The target is an addiction module antitoxin from Pseudomonas, and the sequence used here may be just one domain of it.

Target sequence: MVDTELGLIAGKVDLRHFELLLEGTSIRAPALIEALREHLVDGLTASEAWTKHGVNMSQFSRRLDVIRAEHRRAATLSEFYPKR

Starting nanobody (VHH): EVQLVESGGGLVQAGGSLRLFCAASGFAFADYNMAWLRQAPGKRREWVALINTRDRTHYADSVKDRFTISRDNAKNTVSLQMNSLKPEDTAIYFCARSDAGEYDLWGQGTQVTVSS

Folding the sequences together gives this model.
């Protein structure tokens, strides 16, 4: 198993993984969600993604950190759910 | 040696078409997202298009519906088909490798000049 201490790697996040992480946050703005998805799942740079969707840089950065925090929380919780 | 080499640039009249190629060597090409960027004289380098490892494509608004990025993992190439060219498309075009949402390898660029 790859080390869970590795962060979310832009462009390499599975779409379903992103959706599950998003569900654990309060992020709801559609443009922000699309920018985050295109960065994490599809691999645009952060600035390409927020510029394309007209999202404020600071808002994008804060919400990216929220998703990263949820990722770390989920990784810790996974210790209590056996894999199939 | 790890490198990217662009080709296919040149002079074209407005409304014309041009196809750029980027040959990659020295790395596992299929594992990386690839992009085209461009830099006009006196301006900052700007993103044009990206193709990820699953062949999903994204374009800057200024080129959407006119340019098409594609990749051939068997030949380690990425290409940019540019249609309906405008004088504002005049720039040096760079191929870039993207890793973890950052560009870490660049070609030397190929000049595209669109005359009115």
């Amino acid at each position: 198993m790859v080390d869970t201490e590795l962060g979310l790697i832009a462009g390499k996040v599975d779409l379903r993984h992103f959706e599950l992480l998003l569900e654990g946050t309060s992020i709801r703005a559609p443009a922000l969600i699309e920018a985050l998805r295109e960065h994490l799942v599809d691999g645009l740079t952060a600035s390409e993604a927020w510029t394309k969707h007209g999202v404020n840089m600071s808002q994008f950065s804060r919400r990216l950190d929220v998703i990263r925090a949820e990722h770390r929380r989920a990784a810790t919780l996974s210790e209590f759910y056996p894999k199939r | 040696e790890v490198q990217l080499v662009e080709s296919g640039g040149g002079l074209v009249q407005a409304g014309g078409s041009l196809r750029l190629f980027c040959a990659a060597s020295g790395f596992a090409f299929a594992d990386y997202n690839m992009a085209w960027l461009r830099q006009a004289p006196g301006k900052r380098r700007e993103w044009v298009a990206l193709i990820n490892t699953r062949d999903r494509t994204h374009y800057a608004d200024s080129v959407k519906d006119r340019f098409t990025i594609s990749r051939d993992n068997a030949k380690n190439t990425v290409s940019l088909q540019m249609n309906s060219l405008k004088p504002e498309d005049t720039a040096i075009y760079f191929c870039a490798r993207s890793d973890a949402g950052e560009y870490d390898l660049w070609g030397q660029g190929t000049q595209v000049t669109v005359s009115s």

The site on the target combines helix residues E38, H39, D42, A46, E48 and K52 with loop residues I9, A10, K12, G43, L44 and T45, so a hydrophobic leucine lies among many charged and polar groups. Both chains are numbered sequentially, with no antibody numbering scheme. All structures and outcomes here are computer predictions, based on how a model scores the interface, and none is measured.

Each mutant is made from the parent, meaning the best nanobody so far, and every mutation is in the binder.

## Mutant 1: A28T and D55G

What happens when A28T in CDR1 is combined with D55G in CDR2?

Result: The calculation rates the mutant about level with the parent, which is kept. Neither position has a steady contact with the target before or after. This probably explains why adding a hydroxyl at one and removing a charge at the other matters so little.

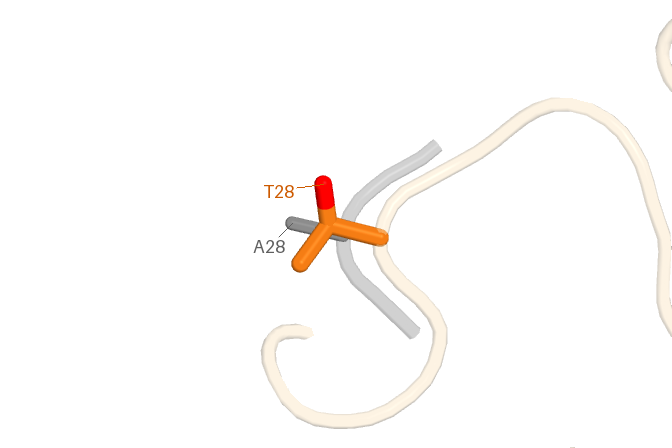
A28T is shown with the old side chain in gray and the new in orange; target residues, blue in these close-ups, are too distant to appear here. Here and below, any dashes link polar atoms that lie close in one sampled model; some don't hold up in repeat predictions, and the text doesn't count them.

## Mutant 2: L50F and R54S

How does the design respond to L50F and R54S, both in CDR2?

Result: The mutant is favored by the calculation and becomes the parent. L50 rests only against target L44, whereas the broader F50 ring covers target D42, G43 and L44. Binder N52 also gains a hydrogen bond to the backbone of target D42. Position 54 makes no lasting contact in either form, so the ring is the likelier cause, though the mutations are not tested apart.

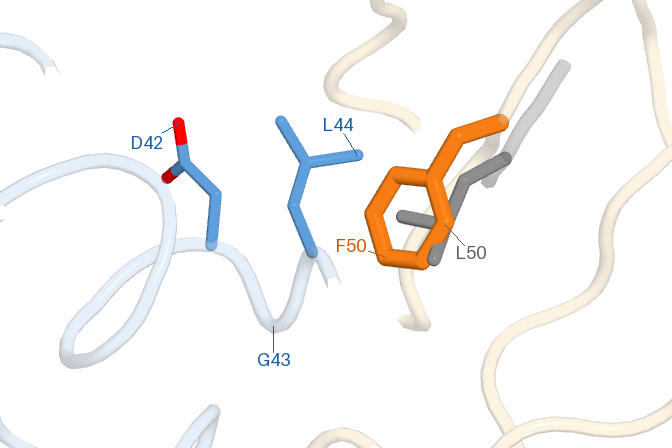
L50F is shown beside target D42, G43 and L44.

## Mutant 3: F50T and H58Y

What follows from pairing F50T with H58Y in CDR2?

Result: This pair is inferior by the score and is dropped. T50 keeps target L44 and hydrogen bonds to target E48, but no longer covers D42 and G43. Y58 retains most of the histidine's contacts, while packing against target K52 instead of hydrogen bonding to it.

Elsewhere, binder N33 gains hydrogen bonds to the target backbone at D42 and G43, and framework W47 trades packing on target L44 for a hydrogen bond to E48. Binder N52 and R56 lose their polar links to target D42. The new bonds apparently do not repay these losses.

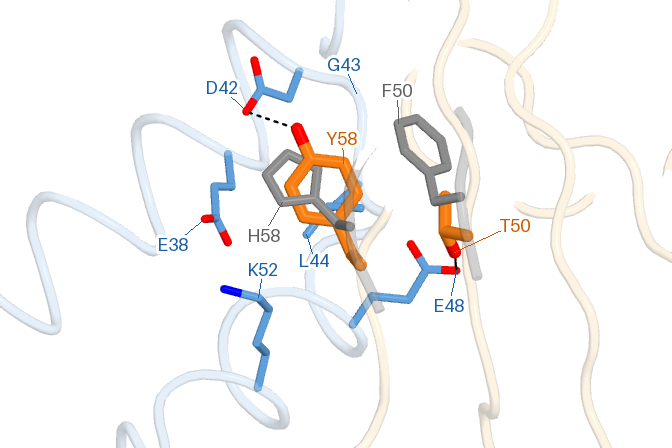
H58Y and F50T appear with target E38, D42, G43, L44, E48 and K52.

## Mutant 4: F29L and F50L

What is the effect of F29L in CDR1 together with F50L in CDR2?

Result: The calculation strongly disfavors the mutant, and the parent stays. Leucine at 50 again reaches only target L44, and binder N52 loses its bond to the target D42 backbone. Position 29 has no steady target contact, but phenylalanine there commonly supports the CDR1 fold, so its replacement may add to the cost.

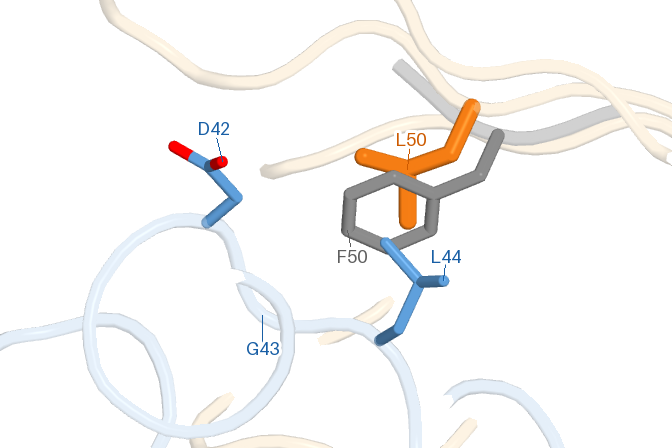
F50L is drawn against target D42, G43 and L44.

## Mutant 5: F50L and A100G

How does F50L fare alongside A100G in CDR3?

Result: By the score it is inferior, so neither mutation is kept. L50 now lies only against target G43, giving up D42 and L44. Binder A100 grazes target I9 and A10, and glycine does the same while also brushing H39. The reduced coverage at 50 is a plausible cause, although a more flexible CDR3 could contribute.

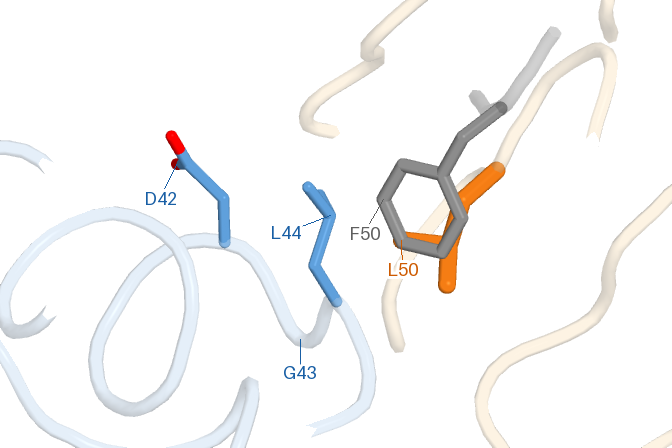
Target D42, G43 and L44 are shown around F50L.

## Mutant 6: R56S

What does R56S in CDR2 do on its own?

Result: It is disfavored by the calculation and set aside. R56 packs against target D42 and forms a salt bridge with it, while the short serine hardly reaches that residue. The hydrogen bond from binder N52 to the D42 backbone also disappears, so the cost need not come from the lost charge alone.

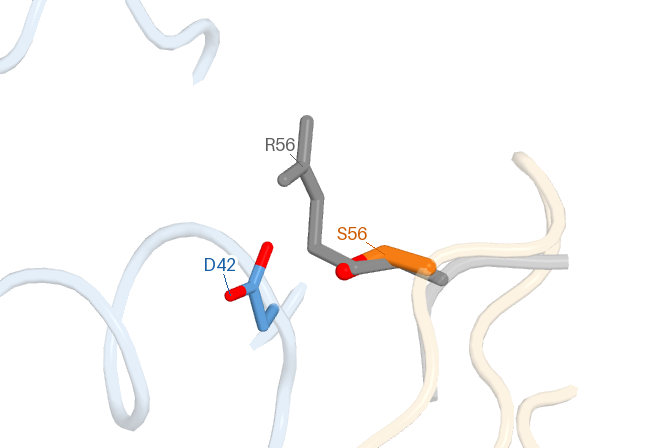
R56S is shown next to target D42.

## Mutant 7: H58G

What happens when H58G removes a CDR2 side chain?

Result: The mutant is far inferior by the score, and the parent stands. H58 packs against target E38, D42 and L44 and hydrogen bonds to D42 and K52. With glycine there, the model cannot place the binder reliably. Histidine probably suits this mixed surface because its compact ring can pack while both donating and accepting hydrogen bonds.

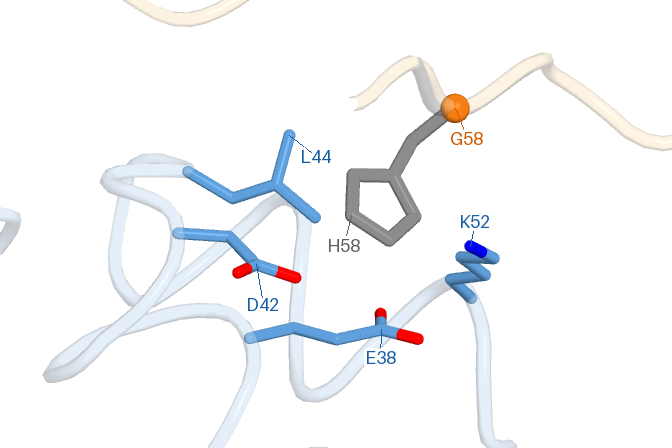
H58G is laid onto the parent's pose, with target E38, D42, L44 and K52.

## Mutant 8: R56G and D99N

How do R56G in CDR2 and D99N in CDR3 compare with the parent?

Result: The calculation disfavors them, and both are dropped. G56 gives up the packing and salt bridge with target D42, and binder N52 again loses its backbone hydrogen bond. Binder D99 only skims target K12 in this parent, and neutral N99 has no steady contact. The pattern resembles R56S, leaving the share due to D99N unknown.

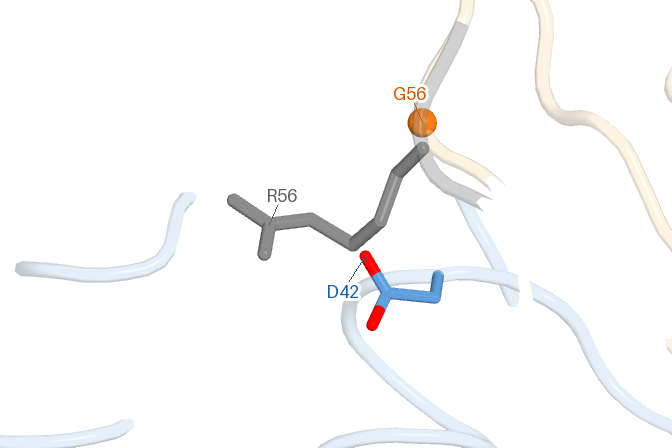
R56G appears beside target D42.

## Mutant 9: A100R and Y103I

What comes of making A100R and Y103I together in CDR3?

Result: The score puts this mutant far below the parent, which remains. No dependable binding arrangement emerges. In the parent, Y103 lies against target T45 and E48 and hydrogen bonds to E48, a bond isoleucine's side chain cannot make. Arginine may also be too bulky where binder A100 brushes target I9 and A10, so either mutation could be responsible.

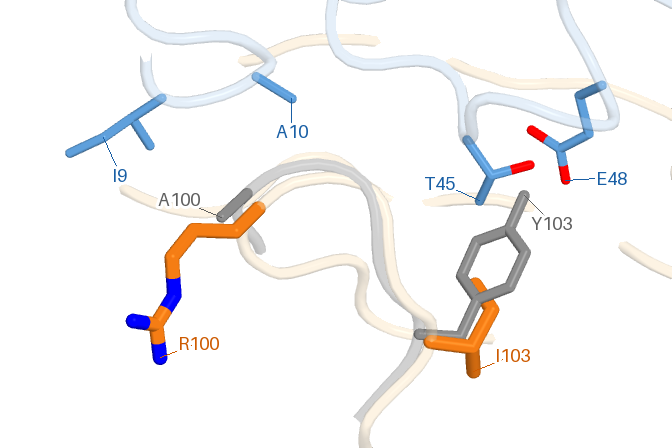
Y103I and A100R are overlaid on the parent's pose near target I9, A10, T45 and E48.

## Mutant 10: R56T and Y59F

Where does the CDR2 pair R56T and Y59F leave the design?

Result: It is superior by the score, and both mutations carry forward. T56 gives up the salt bridge and only lightly touches target D42, yet the binder's N52 hydrogen bond survives, unlike with serine or glycine. Position 59 grazes target K52 with or without its hydroxyl. The contacts do not explain the gain, though branched threonine may help shape CDR2.

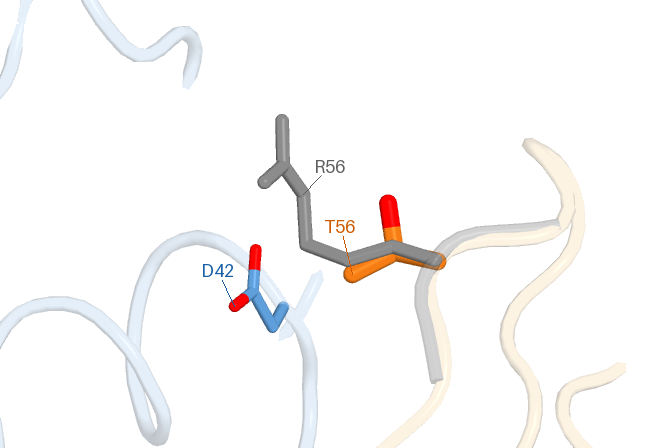
R56T is drawn with target D42.

## Mutant 11: S98G

What does S98G in CDR3 do by itself?

Result: The calculation favors it, making this the new parent. S98 has a glancing contact with target G43, and glycine has no steady contact at all. With no new interaction to credit, one inference is that glycine relieves crowding or lets CDR3 adopt a more suitable backbone shape.

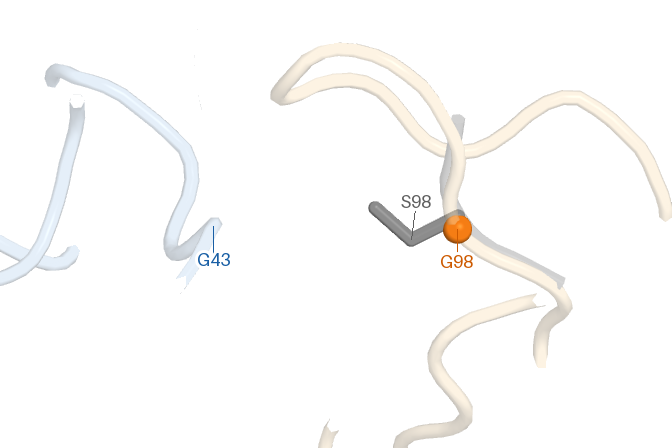
S98G is shown near target G43.

## Mutant 12: D99S and Y103L

How does the design take D99S and Y103L, both in CDR3?

Result: They are heavily disfavored by the calculation and discarded. In the parent, D99 forms a salt bridge with target K12, while Y103 packs against target T45 and E48 and hydrogen bonds to E48. The mutant cannot be positioned with confidence. Serine lacks the charge and leucine lacks the ring and hydroxyl, so both losses may count.

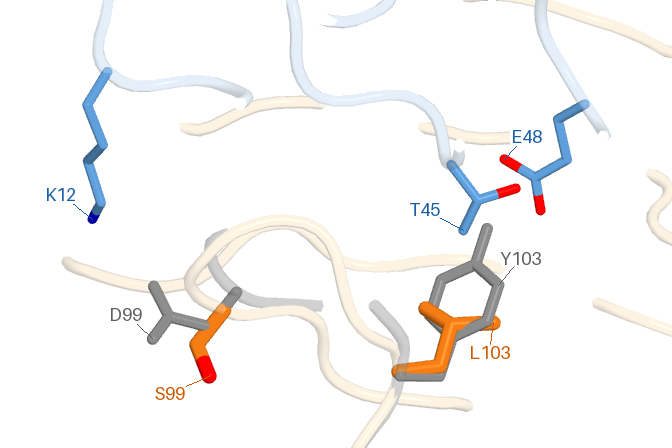
Y103L and D99S are placed on the parent's pose with target K12, T45 and E48.

## Mutant 13: A28T

What happens when A28T in CDR1 is made alone?

Result: The score is essentially unchanged, and the parent keeps A28. Neither alanine nor threonine engages the target steadily. As in mutant 1, this position seems to lie outside the interface.

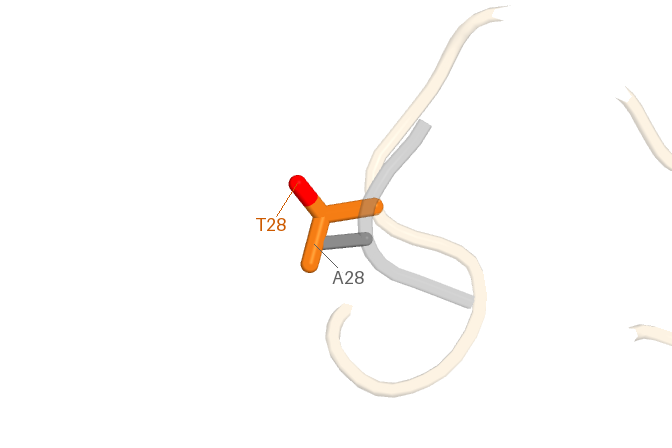
A28T is shown with no target residue near enough to draw.

## Mutant 14: T53S and A100G

What is the outcome of T53S in CDR2 plus A100G in CDR3?

Result: The mutant is inferior by the score and is not kept. Position 53 has no steady contact either way. The faint contacts of binder position 100 shift from target I9 and A10 to A10, H39, G43 and L44, and binder H58 gains packing against target D42. These contacts do not account for the decline, which may reflect looser loops.

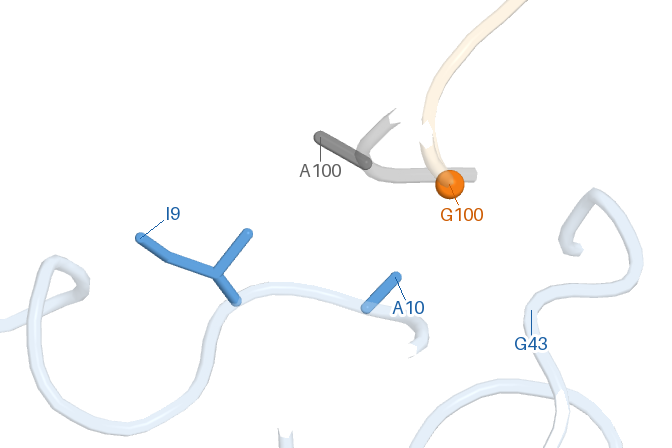
A100G appears with target I9, A10 and G43.

## Mutant 15: F50Y and F59L

How do F50Y and F59L in CDR2 affect the design?

Result: The calculation disfavors the pair by a wide margin, so the parent stays. The model finds no trustworthy placement for the mutant. F50 lies over target D42, G43 and L44, where an added hydroxyl may lack room or a bonding partner. F59 only skims target K52, but its ring could support the binder's own structure, so F50Y cannot take all the blame.

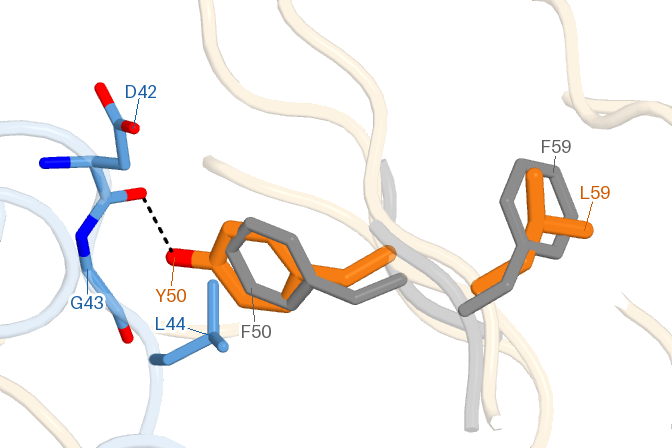
F50Y and F59L are superimposed on the parent's pose beside target D42, G43 and L44.

## Mutant 16: T56R

What happens when T56R returns arginine to CDR2?

Result: Arginine is inferior by the score, and T56 is retained. Both side chains pack against target D42 here. Arginine restores the salt bridge, and binder H58 gains packing on the same aspartate, so the contacts alone would suggest the opposite outcome. Perhaps ordering a long, flexible side chain costs more than this ion pair returns. The single mutation shows that threonine itself is preferred in this parent.

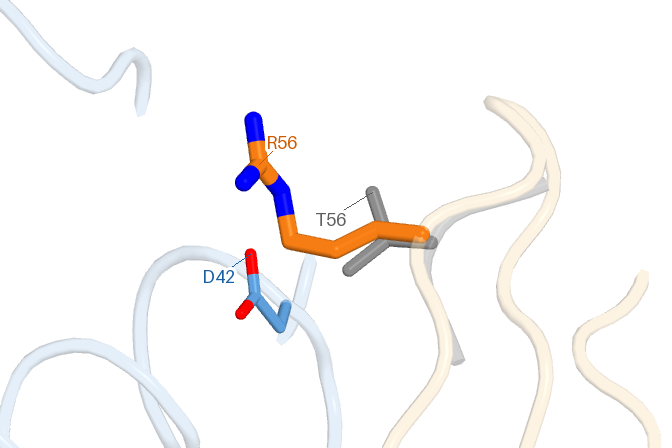
T56R is shown alongside target D42.

## Mutant 17: T57A

What is the effect of T57A in CDR2?

Result: The calculation is about neutral, and the parent is unchanged. Neither residue makes a steady target contact. Although position 57 lies between two binder residues that do, its side chain probably points elsewhere.

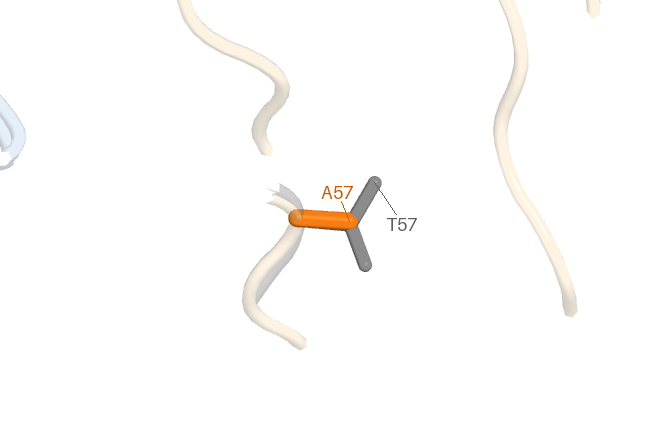
T57A is drawn alone, as no target residue lies close enough.

## Mutant 18: T56N and F59A

How does the CDR2 combination T56N and F59A fare?

Result: By the score it is far inferior, and the parent is kept. N56 only brushes target D42, where threonine packs, and A59 loses the light touch on target K52. Binder H58 gains packing against D42. Such modest contact changes hardly explain so large a drop, which may reflect lost support for CDR2 from either mutation.

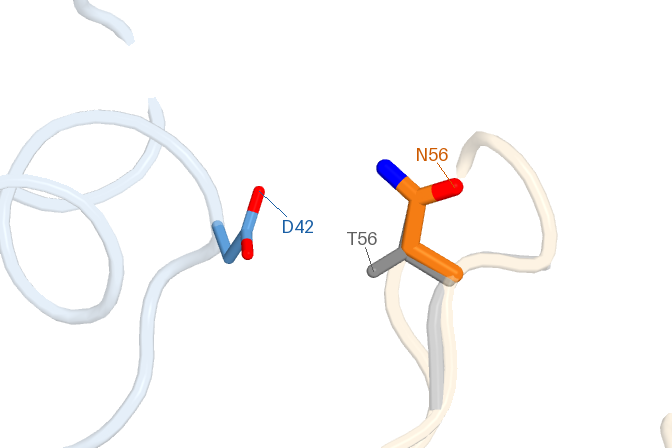
T56N appears next to target D42.

## The final design

The best design overall is mutant 11, which carries L50F, R54S, R56T, Y59F and S98G. The calculation favors it greatly over the start, and its predicted interface is moderately confident.

Final sequence: EVQLVESGGGLVQAGGSLRLFCAASGFAFADYNMAWLRQAPGKRREWVAFINTSDTTHFADSVKDRFTISRDNAKNTVSLQMNSLKPEDTAIYFCARGDAGEYDLWGQGTQVTVSS

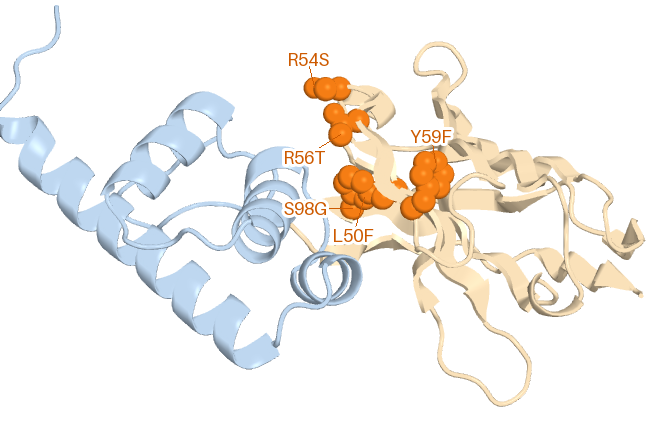
The whole final complex is shown with the target in pale blue, the binder in pale orange and the side chains that differ from the start as orange spheres.

## What this target wants

The predictions favor a binder that covers the target's D42 to L44 stretch with rings and places hydrogen bonds around them. Binder F50 spans that stretch, N52 bonds to the target D42 backbone, and framework W47 rests against target L44, E48 and K52. At binder position 58 they favor histidine, which packs against target E38 and L44 and bonds to D42 and K52. At binder position 56, compact, branched threonine is preferred even to a salt-bridging arginine.

In CDR3, the favored pattern is glycine at 98, an acidic D99 facing target K12, alanine at 100, and Y103 offering a ring to target T45 and E48 and a hydrogen bond to E48. Of these, only G98 is tested alone.

The predictions argue against removing the binder's H58 side chain or putting serine at 56. On the less certain evidence of paired mutations, they also discourage leucine, threonine or tyrosine at 50, glycine or asparagine at 56, loss of the ring at 59 or the charge at 99, glycine or arginine at 100, and aliphatic side chains at 103.